Side-chain edits in a minibinder against a DUF4142 protein

The target is a DUF4142 domain-containing protein from Burkholderiaceae.

Target sequence: MMLNSFCRAAAAVMGCTALIASGCSFLQSSAEVTPVDQQFMLTAASEEIAEVDMAELAERHAGDPAVKAYGHRLAQEYTHINAELSQLADRKRVNLINAMDPANRTLYEELTNLNGKLFDREYLRAQINIHRMGNGLYESEAQAGEDADVKAFAAKNAPVGVEHLQLAQALLLKEQQAGR

Starting minibinder sequence: MSDEKTDAFLKELLEFGKLYAKYQEAGEKGASNEEIDELIETAKKFRKDWPETVDEVIEELRKMKKK

Folding the sequences together gives this model.
Amino acid sequence: MMLNSFCRAAAAVMGCTALIASGCSFLQSSAEVTPVDQQFMLTAASEEIAEVDMAELAERHAGDPAVKAYGHRLAQEYTHINAELSQLADRKRVNLINAMDPANRTLYEELTNLNGKLFDREYLRAQINIHRMGNGLYESEAQAGEDADVKAFAAKNAPVGVEHLQLAQALLLKEQQAGR
Amino acid sequence: MSDEKTDAFLKELLEFGKLYAKYQEAGEKGASNEEIDELIETAKKFRKDWPETVDEVIEELRKMKKK
């Protein structure tokens, strides 16, 4: 059996000298993530940029003070989550795309043209749909991701999206009772 | 700036949202009669602010109960 040859080759890649190993150890400690973890981070970053921008629209365009407060809370919380994700992506050498995906860009542009009650309804409907998808994304990464740090990020932040969905649903029900 | 009332309202809103999510789950996955009775009692706490929705939720929960 030539198992020693394969182990020696792997050890040679990993076992640089102490001085050269400072450079090699430095490079080897910069682990790449799997495609699953990378796709999660790219998708989450794009979604969360859209969430901040749409939440800022709600602060300006919403008619109901409760919808403005909801938007303010989302803007604050996703700004924090985006910063945490950007730091994680830097550590994992993942290049995030600092832009909304096309579907959310289209929705953002539609919301920009709305005010008052109509804005409130369309924004809350969008938030319910976005959060249902985003909560699934976070749950999937927390359960089935491969990088421990990316999984921990997803597990830590998943409850935030659950609360946002529950708030949006309750607000939409309130608007439907008031909004005859 | 005194948005403490708005923050308190969002907290109460979240508690209703949690109840509504449990109600939806009961409809999708089923629930025991004991679980349904607990949901009905919880829903009554929100009638002041969501009278029409709470009445509908309670009516639908009662229809789910097994005889």

However believable they seem, the structures and binding effects described here are computed predictions, with no measurement behind them.

With the starting design as the current lead, what does the edit L14->I in the binder's first helix do? It is predicted to be very harmful. L14 rests against the target's E163 and L167, whereas the isoleucine variant cannot be placed reliably on the target. The two side chains are alike in size and hydrophobicity, so shape is the likely issue: isoleucine branches next to the backbone and may not fill the same space.

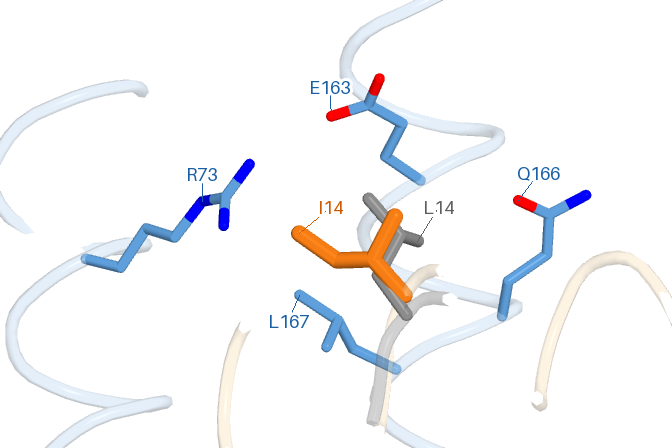
L14->I overlaid on the earlier design's pose, with the old side chain in gray, the new one in orange and target residues R73, E163, Q166 and L167 in blue. The close-ups each come from a single predicted structure, whose polar contacts are dashed; the text counts only contacts that most of the models share.

How does the binder fare with T53->E in its third helix? The prediction is of severe harm. T53 lies against the target's L173 and hydrogen bonds to its Q177, with a backbone bond to that residue as well. With glutamate, no dependable complex emerges. A long, charged side chain is probably a poor substitute for a short one that offers both a methyl group and a hydroxyl.

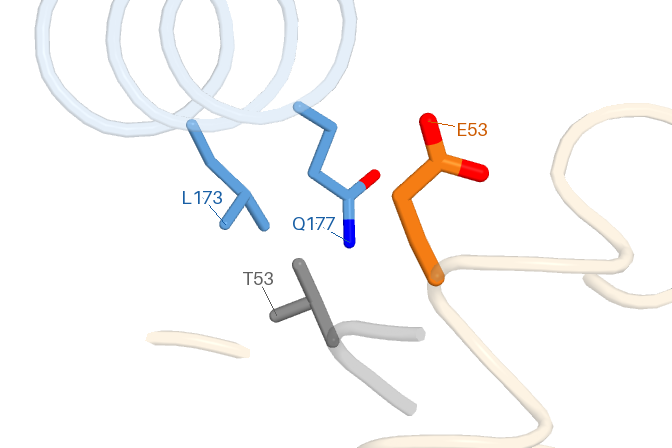
T53->E beside target residues L173 and Q177.

What follows from Q24->W in the first helix? This step is predicted to be strongly harmful. Q24 only grazes the target's R132 and Q169, yet tryptophan leaves the binder's position uncertain. A bulky ring may be hard to accommodate beside these polar residues, though such light contacts do not settle the cause.

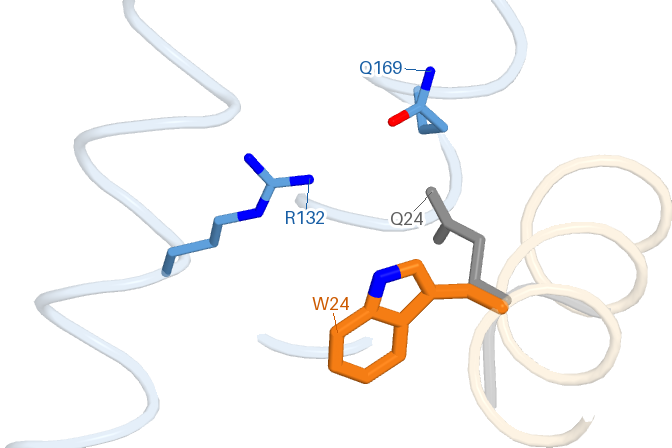
Q24->W laid onto the earlier pose, near target residues R132 and Q169.

In the loop before the binder's third helix, what is the effect of W50->H? It is expected to be very harmful. W50 sits loosely by the target's A170, L173, K174 and Q177, and the histidine variant has no convincing bound arrangement. Much of that patch is hydrocarbon, including the stem of the lysine, so a small, polar ring may offer it too little nonpolar surface.

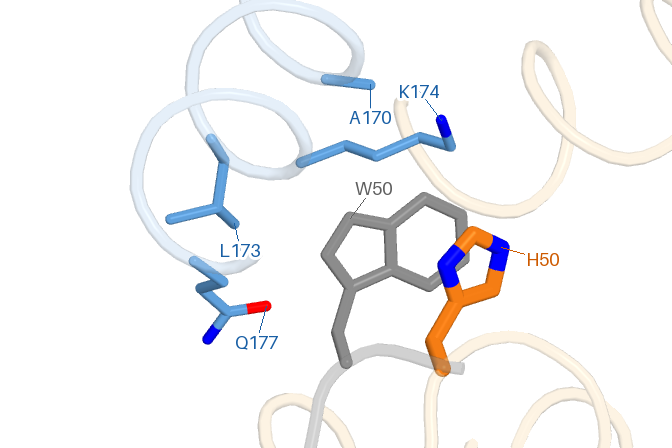
W50->H with target residues A170, L173, K174 and Q177.

Back in the first helix, what comes of Y20->M? Considerable harm is predicted. The tyrosine presses against the target's Q169 and L173; with methionine, the model cannot say with confidence where the binder sits. Methionine is hydrophobic but flexible and has no hydroxyl, which suggests that hydrophobicity alone is not enough here.

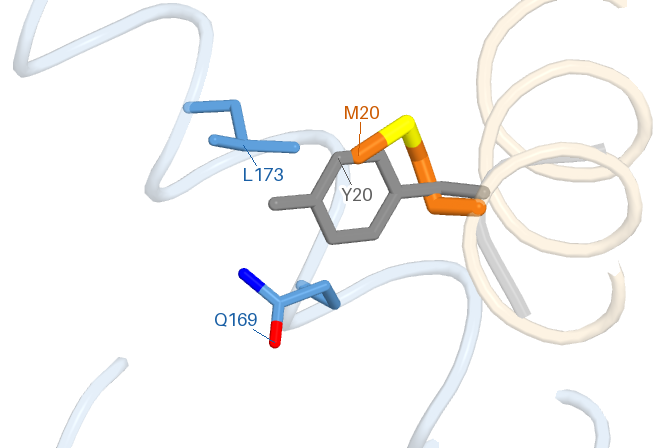
Y20->M superimposed on the earlier pose, with target residues Q169 and L173.

How does L14->M compare with the current lead? It too is predicted to be highly harmful. Leucine's fit against the target's E163 and L167 gives way to an unresolved complex. Methionine is longer and unbranched, and together with the isoleucine result this points to a site that prefers the particular shape of leucine.

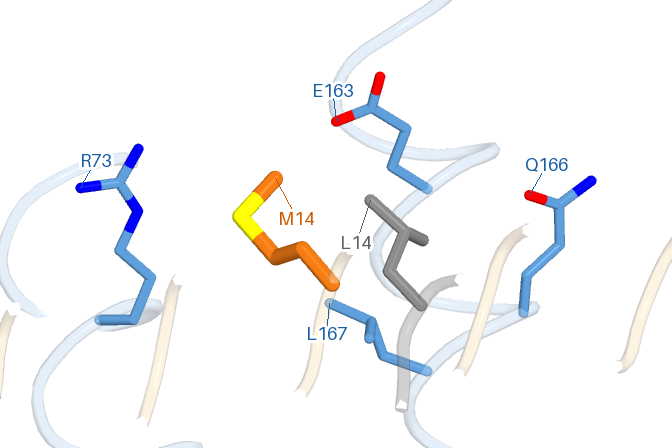
L14->M among target residues R73, E163, Q166 and L167.

What does K18->S, also in the first helix, do? The computed effect is very harmful. K18 makes only glancing contact with the target's Q166, but the serine variant has no trustworthy placement. The contacts do not explain so large a loss. One possibility is that serine, which favors helices less than lysine does, loosens the binder itself.

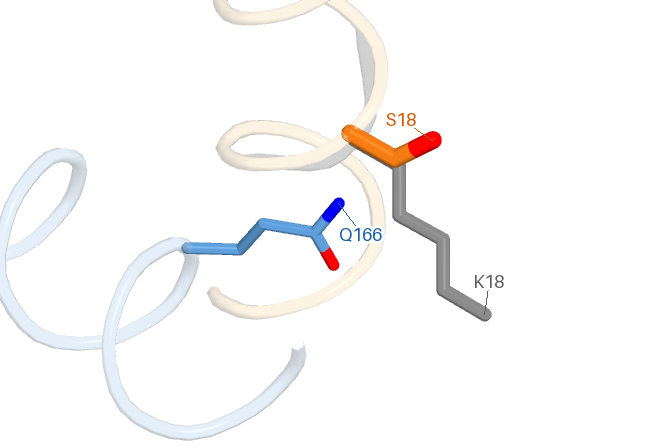
K18->S set on the earlier pose, next to target residue Q166.

Nearer the start of that helix, what happens with L10->H? The step is predicted to do serious harm. Histidine still lies against the target's A69, as leucine does, but elsewhere the binder's T53 loses its backbone hydrogen bond to the target's Q177. A polar ring is probably a worse partner for alanine's methyl group, so a contact can survive an edit and still be worth less.

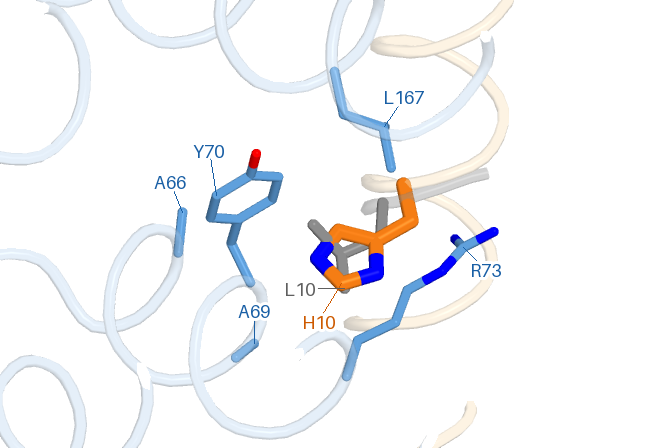
L10->H with target residues A66, A69, Y70, R73 and L167.

What is the result of F16->A in the first helix? It comes out as very harmful in the prediction. F16 covers the target's A170, and once the ring is gone no reliable binding mode is found. Because the target offers only a methyl group at this spot, the binder probably needs a large side chain to span the gap.

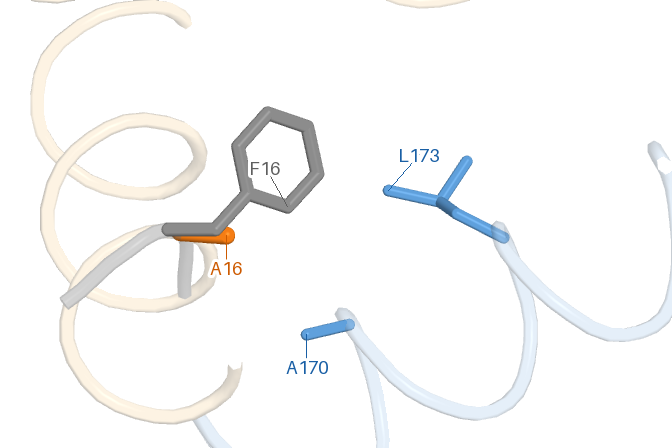
F16->A overlaid on the earlier pose, with target residues A170 and L173.

How does the loop respond to W50->F? This edit is predicted to be harmless, with no real gain, so the current lead stays. Phenylalanine settles against the target's L173 and K174, which tryptophan only brushes. The binder's L10 also reaches the target's L171, and its L13 reaches K174. However, the binder's E52 and T53 both lose their backbone hydrogen bonds to the target's Q177, and the gains and losses may cancel.

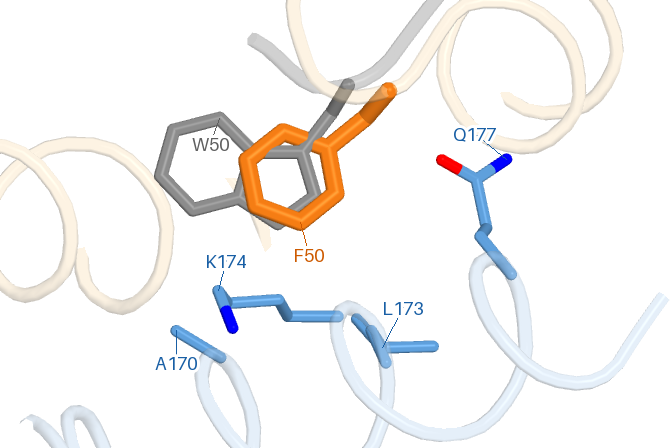
W50->F beside target residues A170, L173, K174 and Q177.

What about Y20->H in the first helix? A strongly harmful effect is expected. Tyrosine's contacts with the target's Q169 and L173 have no dependable counterpart, since the variant's position is unclear. Histidine keeps a flat ring but is shorter and more polar. Taken with methionine, it suggests that this site needs the reach and broad aromatic face of tyrosine.

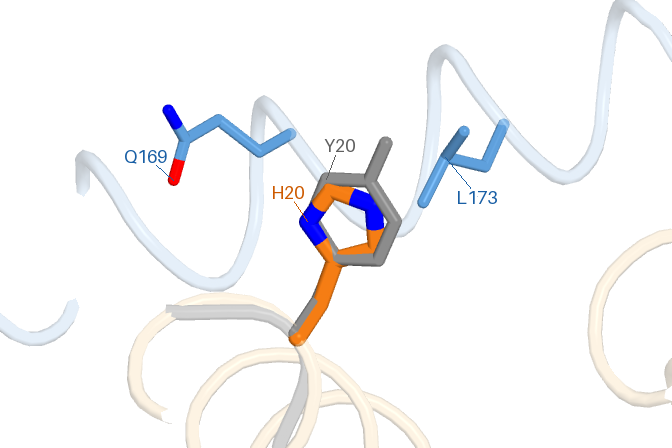
Y20->H facing target residues Q169 and L173.

Where does the loop edit W50->Y leave the design? It is predicted to be helpful, and this variant becomes the current lead. Tyrosine packs against the target's K174 and Q177 in place of tryptophan's loose contact, although the binder's E52 and T53 again lose their backbone hydrogen bonds to Q177. A nonpolar ring with a polar tip may suit lysine and glutamine, which have hydrocarbon stems and polar ends. The comparison with phenylalanine points to the hydroxyl, but no hydrogen bond from it is seen.

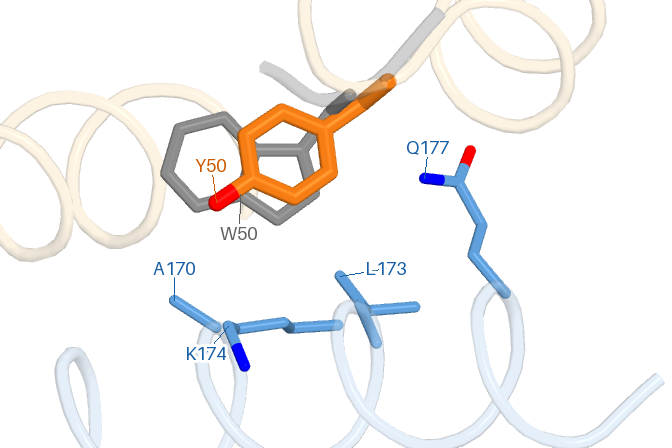
W50->Y with target residues A170, L173, K174 and Q177.

With tyrosine carried forward, what does Y50->L do? The prediction calls it harmless but no better, and the current lead keeps Y50. Leucine meets the same target residues, K174 and Q177. The binder's T53 regains its backbone hydrogen bond to Q177 and its L10 picks up the target's A66, while its T6 leaves the target's A69. Position 50 apparently needs no aromatic ring, provided it offers enough nonpolar surface.

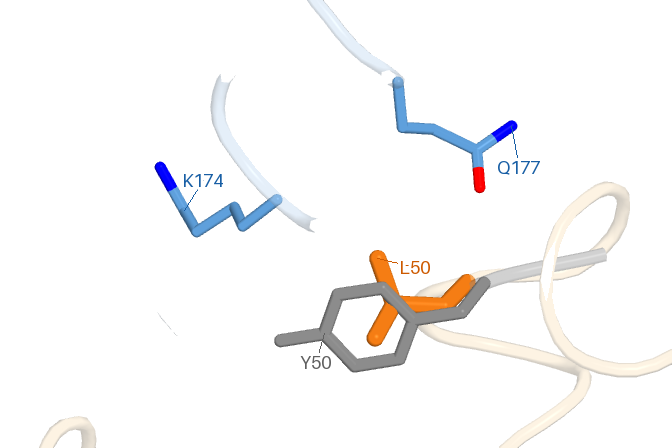
Y50->L next to target residues K174 and Q177.

How does the design fare with L14->A in the first helix? This step is predicted to be severely harmful. Alanine keeps leucine's contact with the target's L167 but no longer reaches E163. A new hydrogen bond from the binder's Q24 to the target's Q169 does not make up the difference. Shortening the side chain, like reshaping it, seems to spoil a close fit.

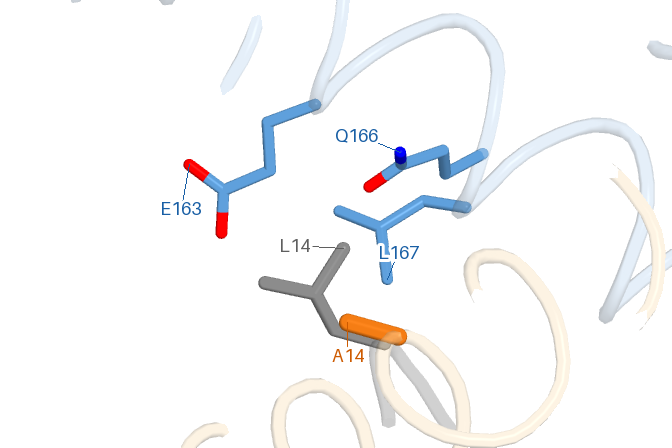
L14->A with target residues E163, Q166 and L167.

In the third helix, what is the effect of E52->H? It is expected to be harmless, leaving the design about where it was, and it is not kept. In the current lead E52 hardly meets the target's Q177. Histidine makes a backbone hydrogen bond to that residue and lies against both it and R180. These contacts are at the very end of the target chain, where flexibility may limit their value.

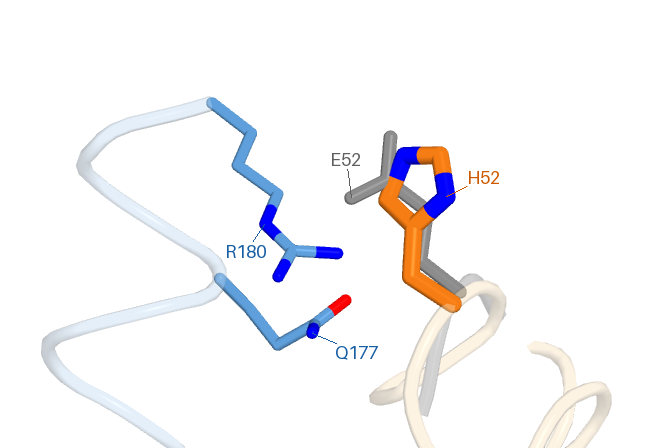
E52->H near target residues Q177 and R180.

What comes of F9->E in the first helix? The edit is predicted to help, and it joins Y50 in the current lead. F9 leans on the target's A66 and K174, whereas glutamate forms a salt bridge with K174. The binder's L13 also gains contact with that lysine, and its T6 loses contact with the target's A69. Pairing with the lysine's positive charge appears to be worth more here than laying a ring against it.

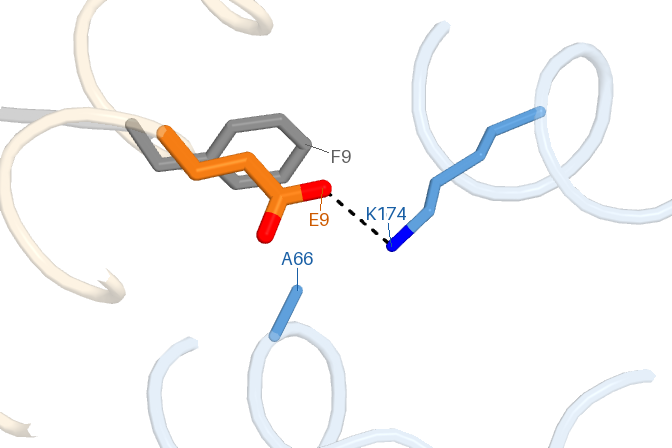
F9->E beside target residues A66 and K174.

What does G17->A, in the middle of the first helix, do? Great harm is predicted. G17 just skims the target's Q166 and A170, and the alanine variant yields no credible complex. Alanine normally stabilizes a helix relative to glycine, so crowding is the likelier cause: the two helices may pass too closely to admit even a methyl group.

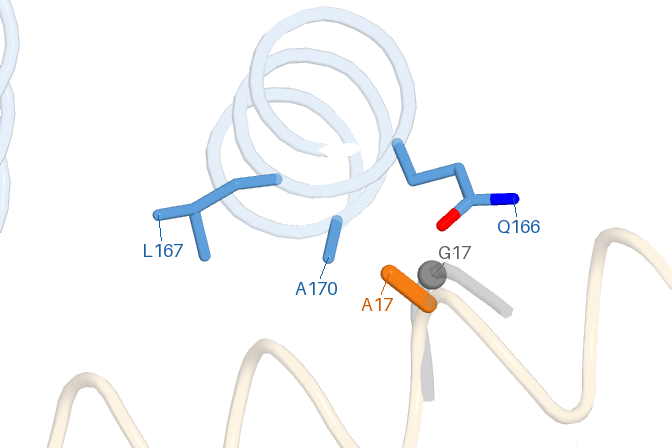
G17->A laid onto the earlier pose, with target residues Q166, L167 and A170.

One turn earlier in that helix, how does L13->A fare? It is predicted to be helpful and is carried into the current lead. L13 touches the target's A170, L171 and K174, while alanine keeps only L171, and the binder's F16 loses a contact with the target's L173. In exchange, the binder's E9 now rests on the target's A66, and D49 in the binder's second helix packs against K174 and forms a salt bridge with it. Removing bulk may give that lysine room to meet both acidic side chains.

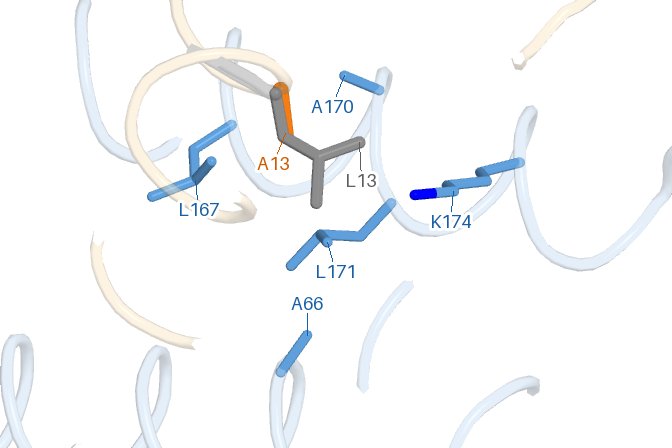
L13->A among target residues A66, L167, A170, L171 and K174.

The best design of the series combines W50->Y, F9->E and L13->A. It is predicted to be far better than the starting design, and its interface is modelled with confidence.

Final minibinder sequence: MSDEKTDAELKEALEFGKLYAKYQEAGEKGASNEEIDELIETAKKFRKDYPETVDEVIEELRKMKKK

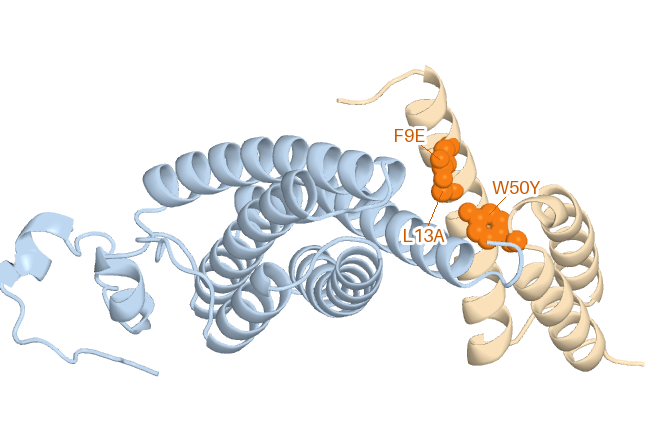
The whole final complex, with the target in pale blue, the binder in pale orange and the side chains that differ from the start as orange spheres.

Against this target, the predictions favor a binder whose first helix fits closely along the target helix bearing E163 through K174. On the binder, they favor leucine at position 10 against the target's A66, A69 and L167, and leucine at 14 against E163 and L167. They also favor large aromatic side chains at 16 and 20, with phenylalanine over the target's A170 and tyrosine over Q169 and L173, and glycine at 17, where space seems tight.

Around the target's K174, the predictions favor opposite charge and modest bulk. The binder's E9 and D49 both form salt bridges with it, even though E9 sits near the like charge of the target's D64. A small alanine suits binder position 13, and tyrosine does best at 50, where phenylalanine and leucine are tolerated. In the final model, the binder's P51, E52 and T53 gather around the target's Q177, with the backbone hydrogen bonds from E52 and T53 present again. Position 52 accepts histidine, while 53 does far better with short, polar threonine than with glutamate.

The predictions argue against reshaping or shrinking the binder's L14, F16 and Y20, enlarging G17, and putting histidine at 10 or 50. They also disfavor serine at 18 and tryptophan at 24, so light contact with the target is no assurance that a position is free to change.